# Shaping a helical minibinder against PilZ

The target is the bacterial pilus assembly protein PilZ, or possibly one domain of it. The binding site spreads across several beta strands and their adjoining loops, where hydrophobic side chains lie among charged and polar ones.

Target sequence: MLSNLLGTKKQDEVTTRRRYTRRSKDRCVTMINDNMFPVIDWSLGGVQIACDEKRFGLGDKAEIALKFQLRDDIIDVPHQAHVVRKNRGRVAFEFEPLNKETRDLFQLVVDDFMANEFIDSQTV

Starting binder, 65 residues: NIIERVQELYRIYVKRGGSPERAEKFIEIMMKEIKENAEELSEEDAEFLLLLLEFLKFDIKQARQ

Structure prediction before any mutation:
Amino acid sequence: MLSNLLGTKKQDEVTTRRRYTRRSKDRCVTMINDNMFPVIDWSLGGVQIACDEKRFGLGDKAEIALKFQLRDDIIDVPHQAHVVRKNRGRVAFEFEPLNKETRDLFQLVVDDFMANEFIDSQTV
Amino acid sequence: NIIERVQELYRIYVKRGGSPERAEKFIEIMMKEIKENAEELSEEDAEFLLLLLEFLKFDIKQARQ
């Protein structure tokens, strides 16, 4: 009873660290086996998509491609991933380790999106 | 459903090299249907469908070059 509340207070400081910043509401989709799915959020470590979760099993491996709309270009970033979590209407993938080229492509996309967000914040 | 119809259009044009003119016409029809049926679609679904149509329009434009 009270001990649970006191234990919770002692553990308020989170020891778990995020590896990558999660982004949402970006102009992107995830393509898997010629199907495109909405992106709920994504990072350099993975992506969560909206779909019928029965389409995938935990631990399923897939080649996924994040398709990003930049200002005047579309960039596809294909990479291997596996299912790490399923919830009602959602599936989360963890990327296999990124090589330098793939990580640089993801970083280019993040930089472009952040630059546009900065520009948009200057228009008042 | 409308999501599957849009995805099939993308597969036909992008993957199988369908007619750009026919694809452009279907895009216009699909955008009109999304807007006219907005109450039946969640905001997330409508945003996703419109984004797919923008990707298809861009790919059609690139293929004509």

All structures and binding outcomes here are computer predictions, not measurements.

In the starting design, binder helix 1 lies against target D34, N35 and M36, while helix 3 covers target V29 and extends toward I74. Each trial edits the current lead, meaning the best design so far.

## The contact faces of helices 1 and 3

Trial 1. What does Q7D/L51P/E54P/F55R do to the starting design?

Result: Predicted binding is reduced. Binder Q7 originally hydrogen-bonds to the backbone of target M36, while binder L51 and F55 cover the area around target V29. The variant cannot be placed reliably on the target. Prolines probably disrupt helix 3, but no single edit can be blamed.

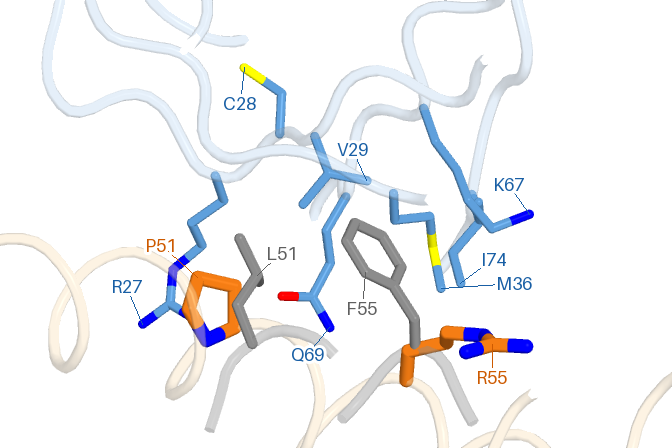
F55R and L51P laid onto the earlier pose, with old side chains gray, new ones orange, and target residues including R27, V29 and K67 blue. The close-ups each come from a single predicted structure, whose polar contacts are dashed; the text goes by what most predictions agree on, which may be fewer bonds.

Trial 2. How does E4D/L51E/E54V/F55L fare?

Result: It underperforms in silico, and its binding position is uncertain. Binder E4 and E54 have little or no contact to lose, so suspicion falls on positions 51 and 55. A charge beside hydrophobic target V29 could be costly, though the trial does not isolate it.

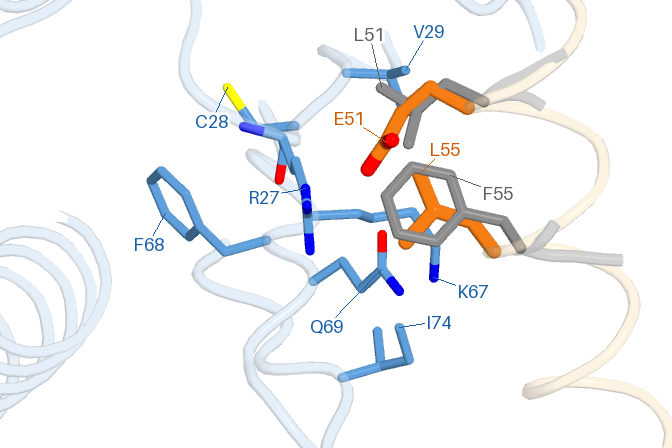
F55L and L51E beside target R27, V29, K67 and I74.

Trial 3. What happens with L51V alone, in helix 3?

Result: This is a predicted loss. The leucine rests against target R27, C28 and V29, whereas valine yields no dependable complex. In this particular design, the shorter side chain may not reach the patch well enough.

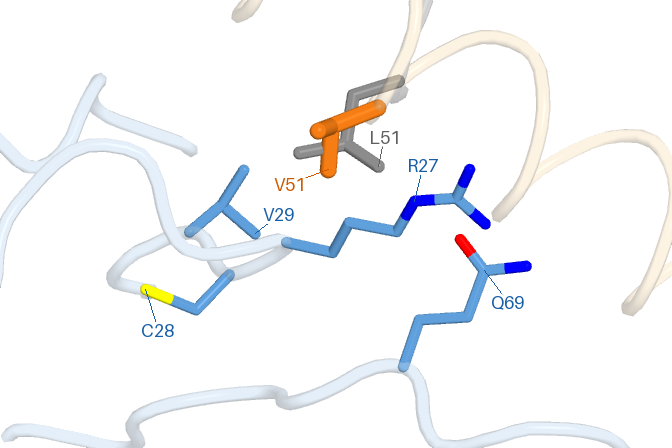
L51V with target R27, C28, V29 and Q69.

Trial 4. What follows from Y10A, in helix 1?

Result: Predicted binding is reduced. The tyrosine lies against target M36 and hydrogen-bonds to target K67. Alanine has neither ring nor hydroxyl, which may explain why the binder's placement becomes unclear.

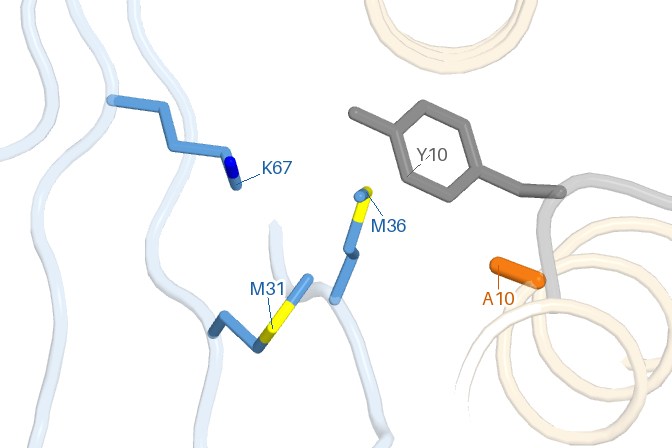
Y10A with target M31, M36 and K67.

Trial 5. How does the design respond to the hydroxyl added by F55Y?

Result: The variant underperforms in silico. Binder F55 nestles among target V29, K67, F68, Q69 and I74, but no trustworthy arrangement emerges with tyrosine. The hydroxyl may lack room or a hydrogen-bonding partner there.

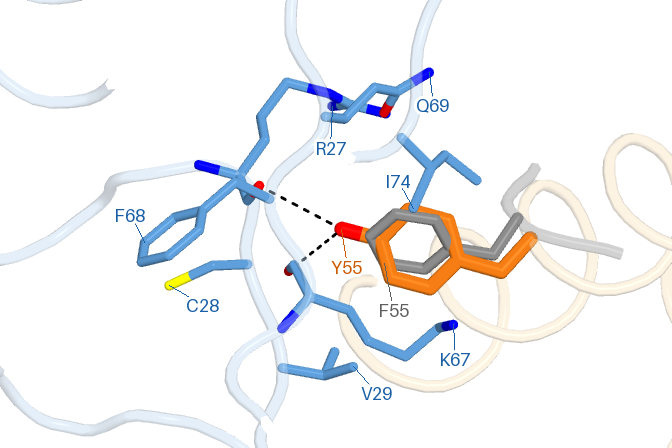
F55Y among target V29, K67, F68, Q69 and I74.

Trial 6. What comes of removing a charge from helix 1 with K15Q?

Result: Predicted binding is essentially unchanged, and the edit is not kept. Lysine forms a salt bridge with target D34, and glutamine offers a hydrogen bond instead. The positive charge appears dispensable.

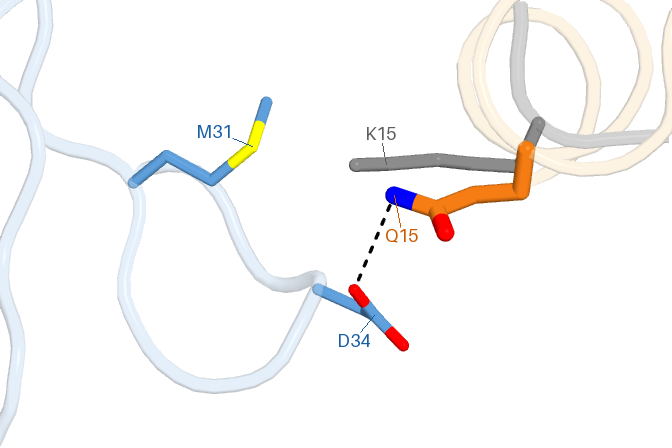
K15Q near target M31 and D34.

Trial 7. What about an aromatic ring in helix 3, with L51F?

Result: The edit brings a predicted loss. Leucine's fit along target R27, C28 and V29 gives way to an ill-defined complex. A rigid ring may be too bulky here, and hydrophobicity alone seems insufficient.

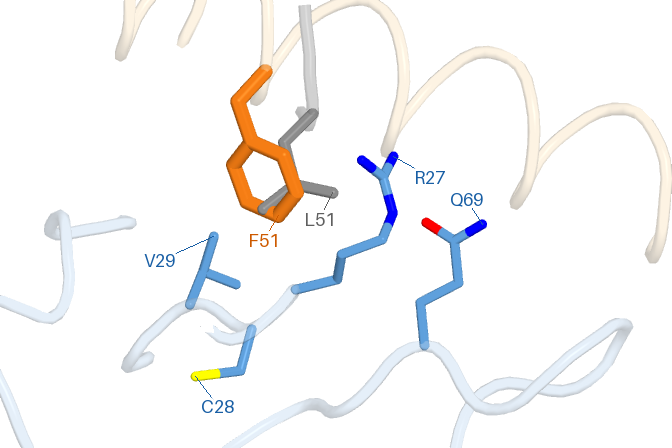
L51F with target R27, C28, V29 and Q69.

## Around target D34 and M36

Trial 8. How does the same substitution fare one position along, as L52F?

Result: It underperforms in silico. Binder L52 touches target M36, and with phenylalanine the binder finds no clear seat. Since binder Q7, Y10 and F48 also gather around that methionine, crowding is a plausible cause.

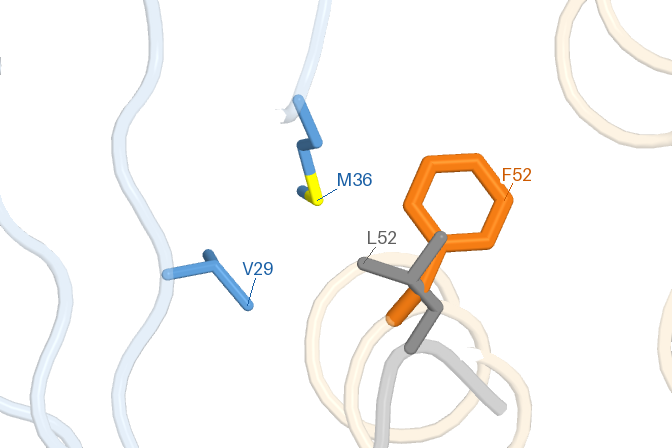
L52F beside target V29 and M36.

Trial 9. What if that position takes a charge, with L52E?

Result: Predicted binding is reduced. The leucine makes a nonpolar contact with target M36, while the glutamate variant cannot be positioned with confidence. Stripping water from a carboxylate in these surroundings is probably costly.

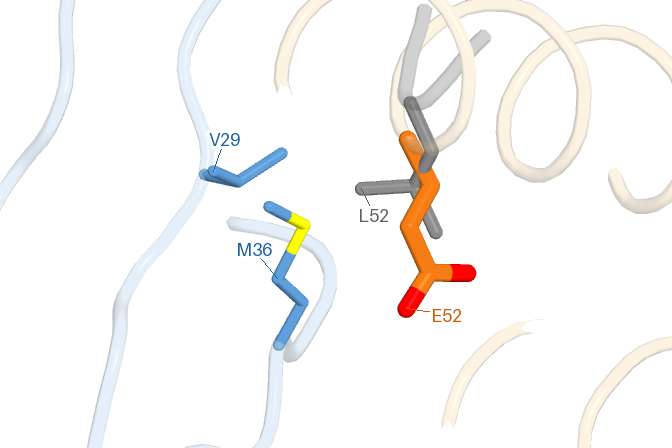
L52E beside target V29 and M36.

Trial 10. Back on helix 1, what is the effect of K15S?

Result: There is no clear predicted gain or loss, so lysine stays. Serine keeps no lasting contact with the target, and binder Q7 also stops leaning on target M36. The lost salt bridge to target D34 again appears to contribute little.

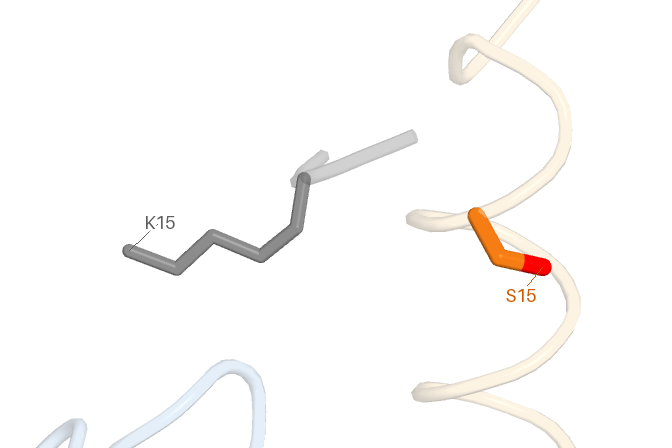
K15S with the old binder laid onto the new pose and no target residue near enough to draw.

Trial 11. What does trimming a helix 3 side chain with L52A do?

Result: Predicted binding is about the same, and the starting design remains the current lead. Alanine only grazes target M36, while binder F55 picks up contact with target C28. Position 52 seems to tolerate a smaller side chain more readily than a ring or a negative charge.

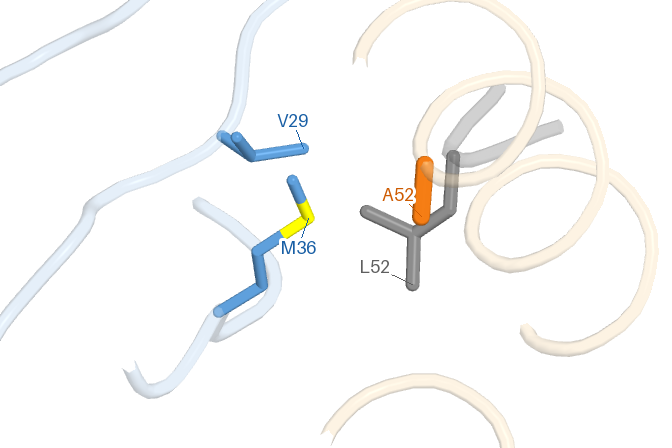
L52A beside target V29 and M36.

## Across the strands of the site

Trial 12. What happens when R11S/F26V/E47L/F55V alters all three helices?

Result: The variant outperforms the starting design in silico and becomes the current lead, with all four edits carried forward. Serine gives up the arginine's hydrogen bonds to target N35 and the D34 backbone. Binder positions 26 and 47 have no persistent target contact before or after. Binder V55 meets target M36 and K67, a smaller footprint than the ring had.

Elsewhere, binder V6 gains contact with target M36, binder Y10 with target D34, and binder L52 with target V29. Binder F48 leaves target M36 and F37, and binder L51 leaves target V29. The helices may sit better overall, but the contacts offer no clear explanation, and no edit can take the credit alone.

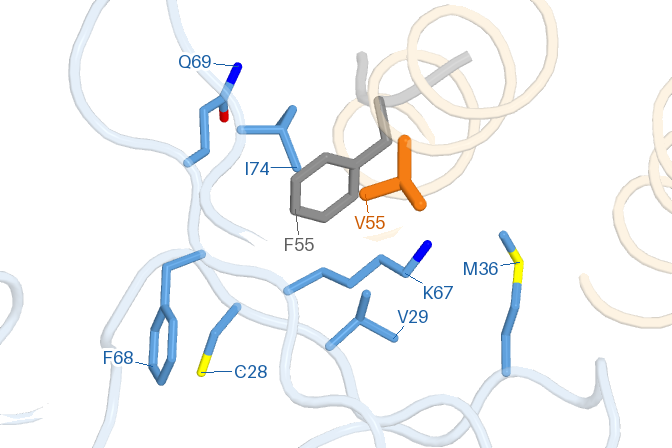
F55V with target V29, M36, K67 and I74.

Trial 13. How does L51V behave in this new setting?

Result: Predicted binding is practically unchanged, and leucine stays. Valine keeps contact with target R27 and C28 and trades target Q69 for V29. Binder L47, F48 and E54 gain contacts as binder V6 and Y10 lose some, so the changes may cancel. The loss in trial 3 apparently depends on the surrounding sequence.

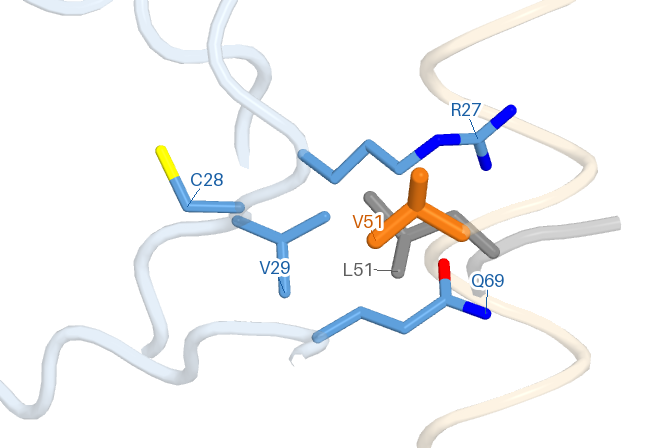
L51V with target R27, C28, V29 and Q69.

Trial 14. What does a shorter amide in helix 1, Q7N, bring?

Result: The variant is level with the current lead in silico and is not adopted. Like glutamine, asparagine touches target N35 and hydrogen-bonds to the M36 backbone, although the hydrogen bond to N35 disappears. Binder V6 and Y10 slip off target M36, while binder L51 regains target V29. Either amide seems adequate.

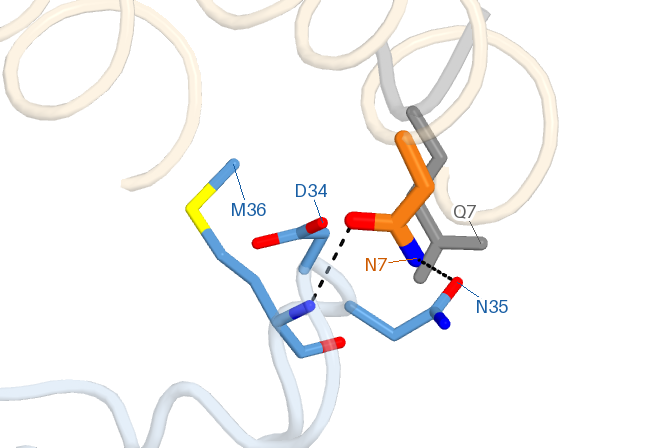
Q7N along target D34, N35 and M36.

## The charged loop and the neighbouring strands

Trial 15. What is the effect of placing an acid on helix 3 with L50E?

Result: This is a large predicted gain, and the variant becomes the current lead. The leucine has no regular partner on the target, whereas glutamate forms a salt bridge with R27 in a target loop.

The binder also shifts. Its S11 now hydrogen-bonds to target N35 and the D34 backbone, and its V14 meets target D34, while its V6, Q7 and Y10 give up some contact. The benefit probably comes from the new charge pair, perhaps helped by this reseating.

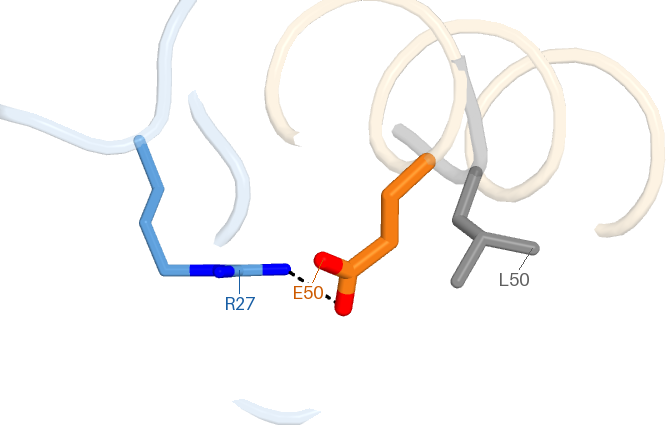
L50E with target R27.

Trial 16. What happens when Y10Q exchanges a ring for an amide in helix 1?

Result: Predicted binding is sharply reduced. Tyrosine now lies against target M31 and M36. Glutamine still touches M36 and adds hydrogen bonds to the target backbone at D34 and M36, but it loses M31, and binder S11 loses its backbone bond to target D34. Together with Y10A, this suggests that the methionines favor a broad aromatic surface, which extra hydrogen bonds do not replace.

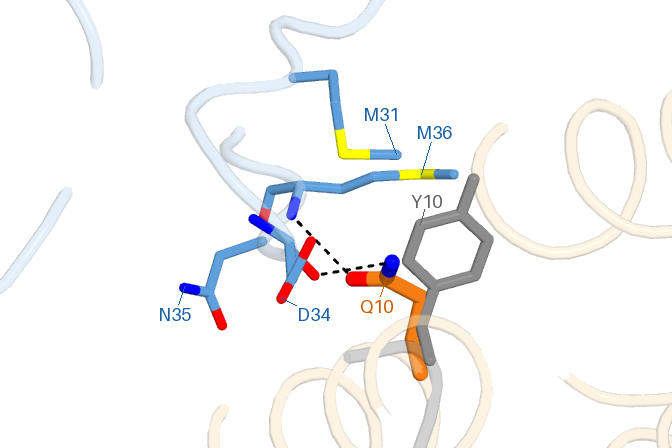
Y10Q with target M31, D34, N35 and M36.

Trial 17. How does S11H/F48V/E54L/F58G compare with the current lead?

Result: It underperforms by a wide margin in silico, with no reliable placement. Beforehand, binder F48 covers target V29, M36, F37 and P38, and binder F58 rests on target D73 and I74. Removing those rings plausibly costs much of the buried surface, and glycine may loosen the helix. However, the hydrogen bonds of binder S11 and the contact of binder E54 with target Q69 are also at stake, so the cause remains open.

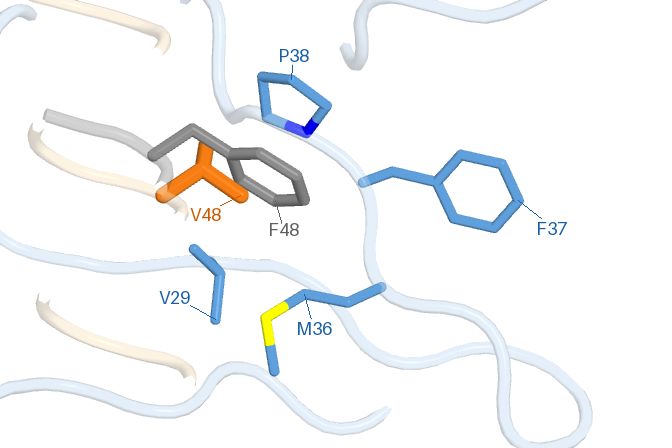
F48V with target V29, M36, F37 and P38.

Trial 18. With binder E50 in place, what does L51V do?

Result: Predicted binding is improved, and the edit joins the current lead. Valine retains target R27, C28 and V29 while letting go of Q69. Binder L47 gains contact with target R27, although binder S11 and K15 lose contacts with target D34. The smaller side chain may suit the shifted binder. The same edit has now given a predicted loss, a tie and a gain, depending on the design that receives it.

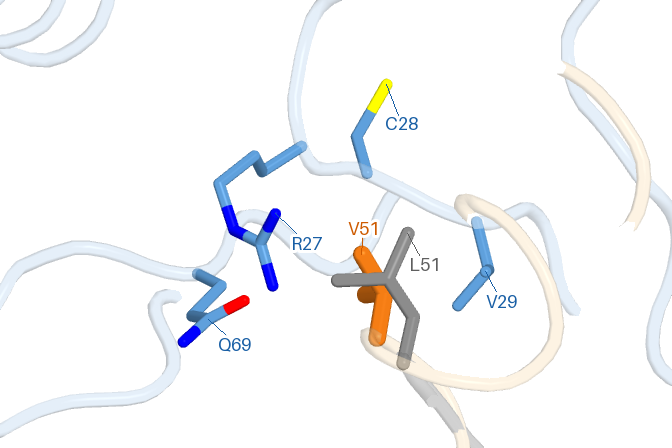
L51V with target R27, C28, V29 and Q69.

Trial 19. What comes of shortening an acid on helix 3 with E44D?

Result: Predicted binding is effectively unchanged, so glutamate stays. Aspartate forms a salt bridge with target K25, where glutamate has no sustained contact. The contacts do not explain why this brings no benefit, though exposed charge pairs often add little in water.

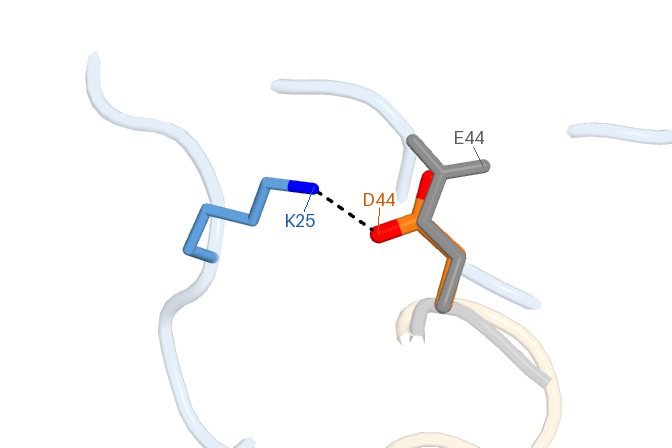
E44D with target K25.

## The whole interface

The best design overall comes from trial 18 and carries R11S/F26V/E47L/L50E/L51V/F55V. It far outperforms the starting design in silico, and its interface is predicted with confidence.

Final binder: NIIERVQELYSIYVKRGGSPERAEKVIEIMMKEIKENAEELSEEDALFLEVLLEVLKFDIKQARQ

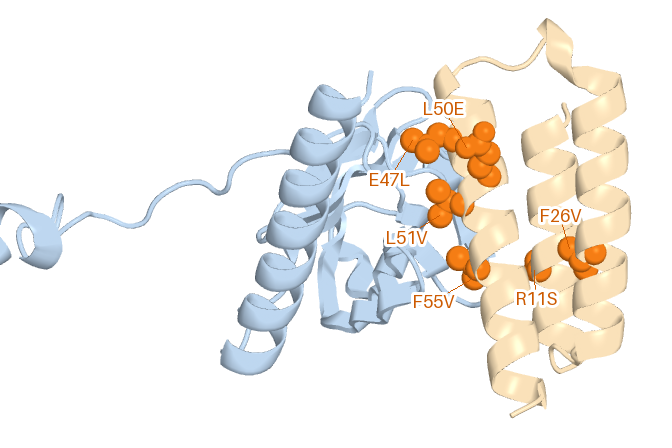
The final complex, with the target pale blue, the binder pale orange, and side chains that differ from the start as orange spheres.

What, then, does this target want from a binder? On helix 1, the predictions favor tyrosine at position 10, against target M31 and M36. Either glutamine or asparagine serves at binder position 7 to bond with the target backbone, while the charge at position 15 appears optional.

On helix 3, they favor glutamate at position 50, opposite target R27, beside a compact hydrophobic face. Binder position 51 prefers leucine in the starting design but valine in the reseated one. Leucine or alanine suits position 52, and valine at 55 has support only as part of a combined change. Binder F48 and F58 flank this face and look worth keeping, though neither is tested alone.

The predictions argue against alanine or glutamine at binder position 10, phenylalanine at 51 or 52, glutamate at 52 and tyrosine at 55. Less directly, they also disfavor prolines in helix 3 and charges at 51 or 55.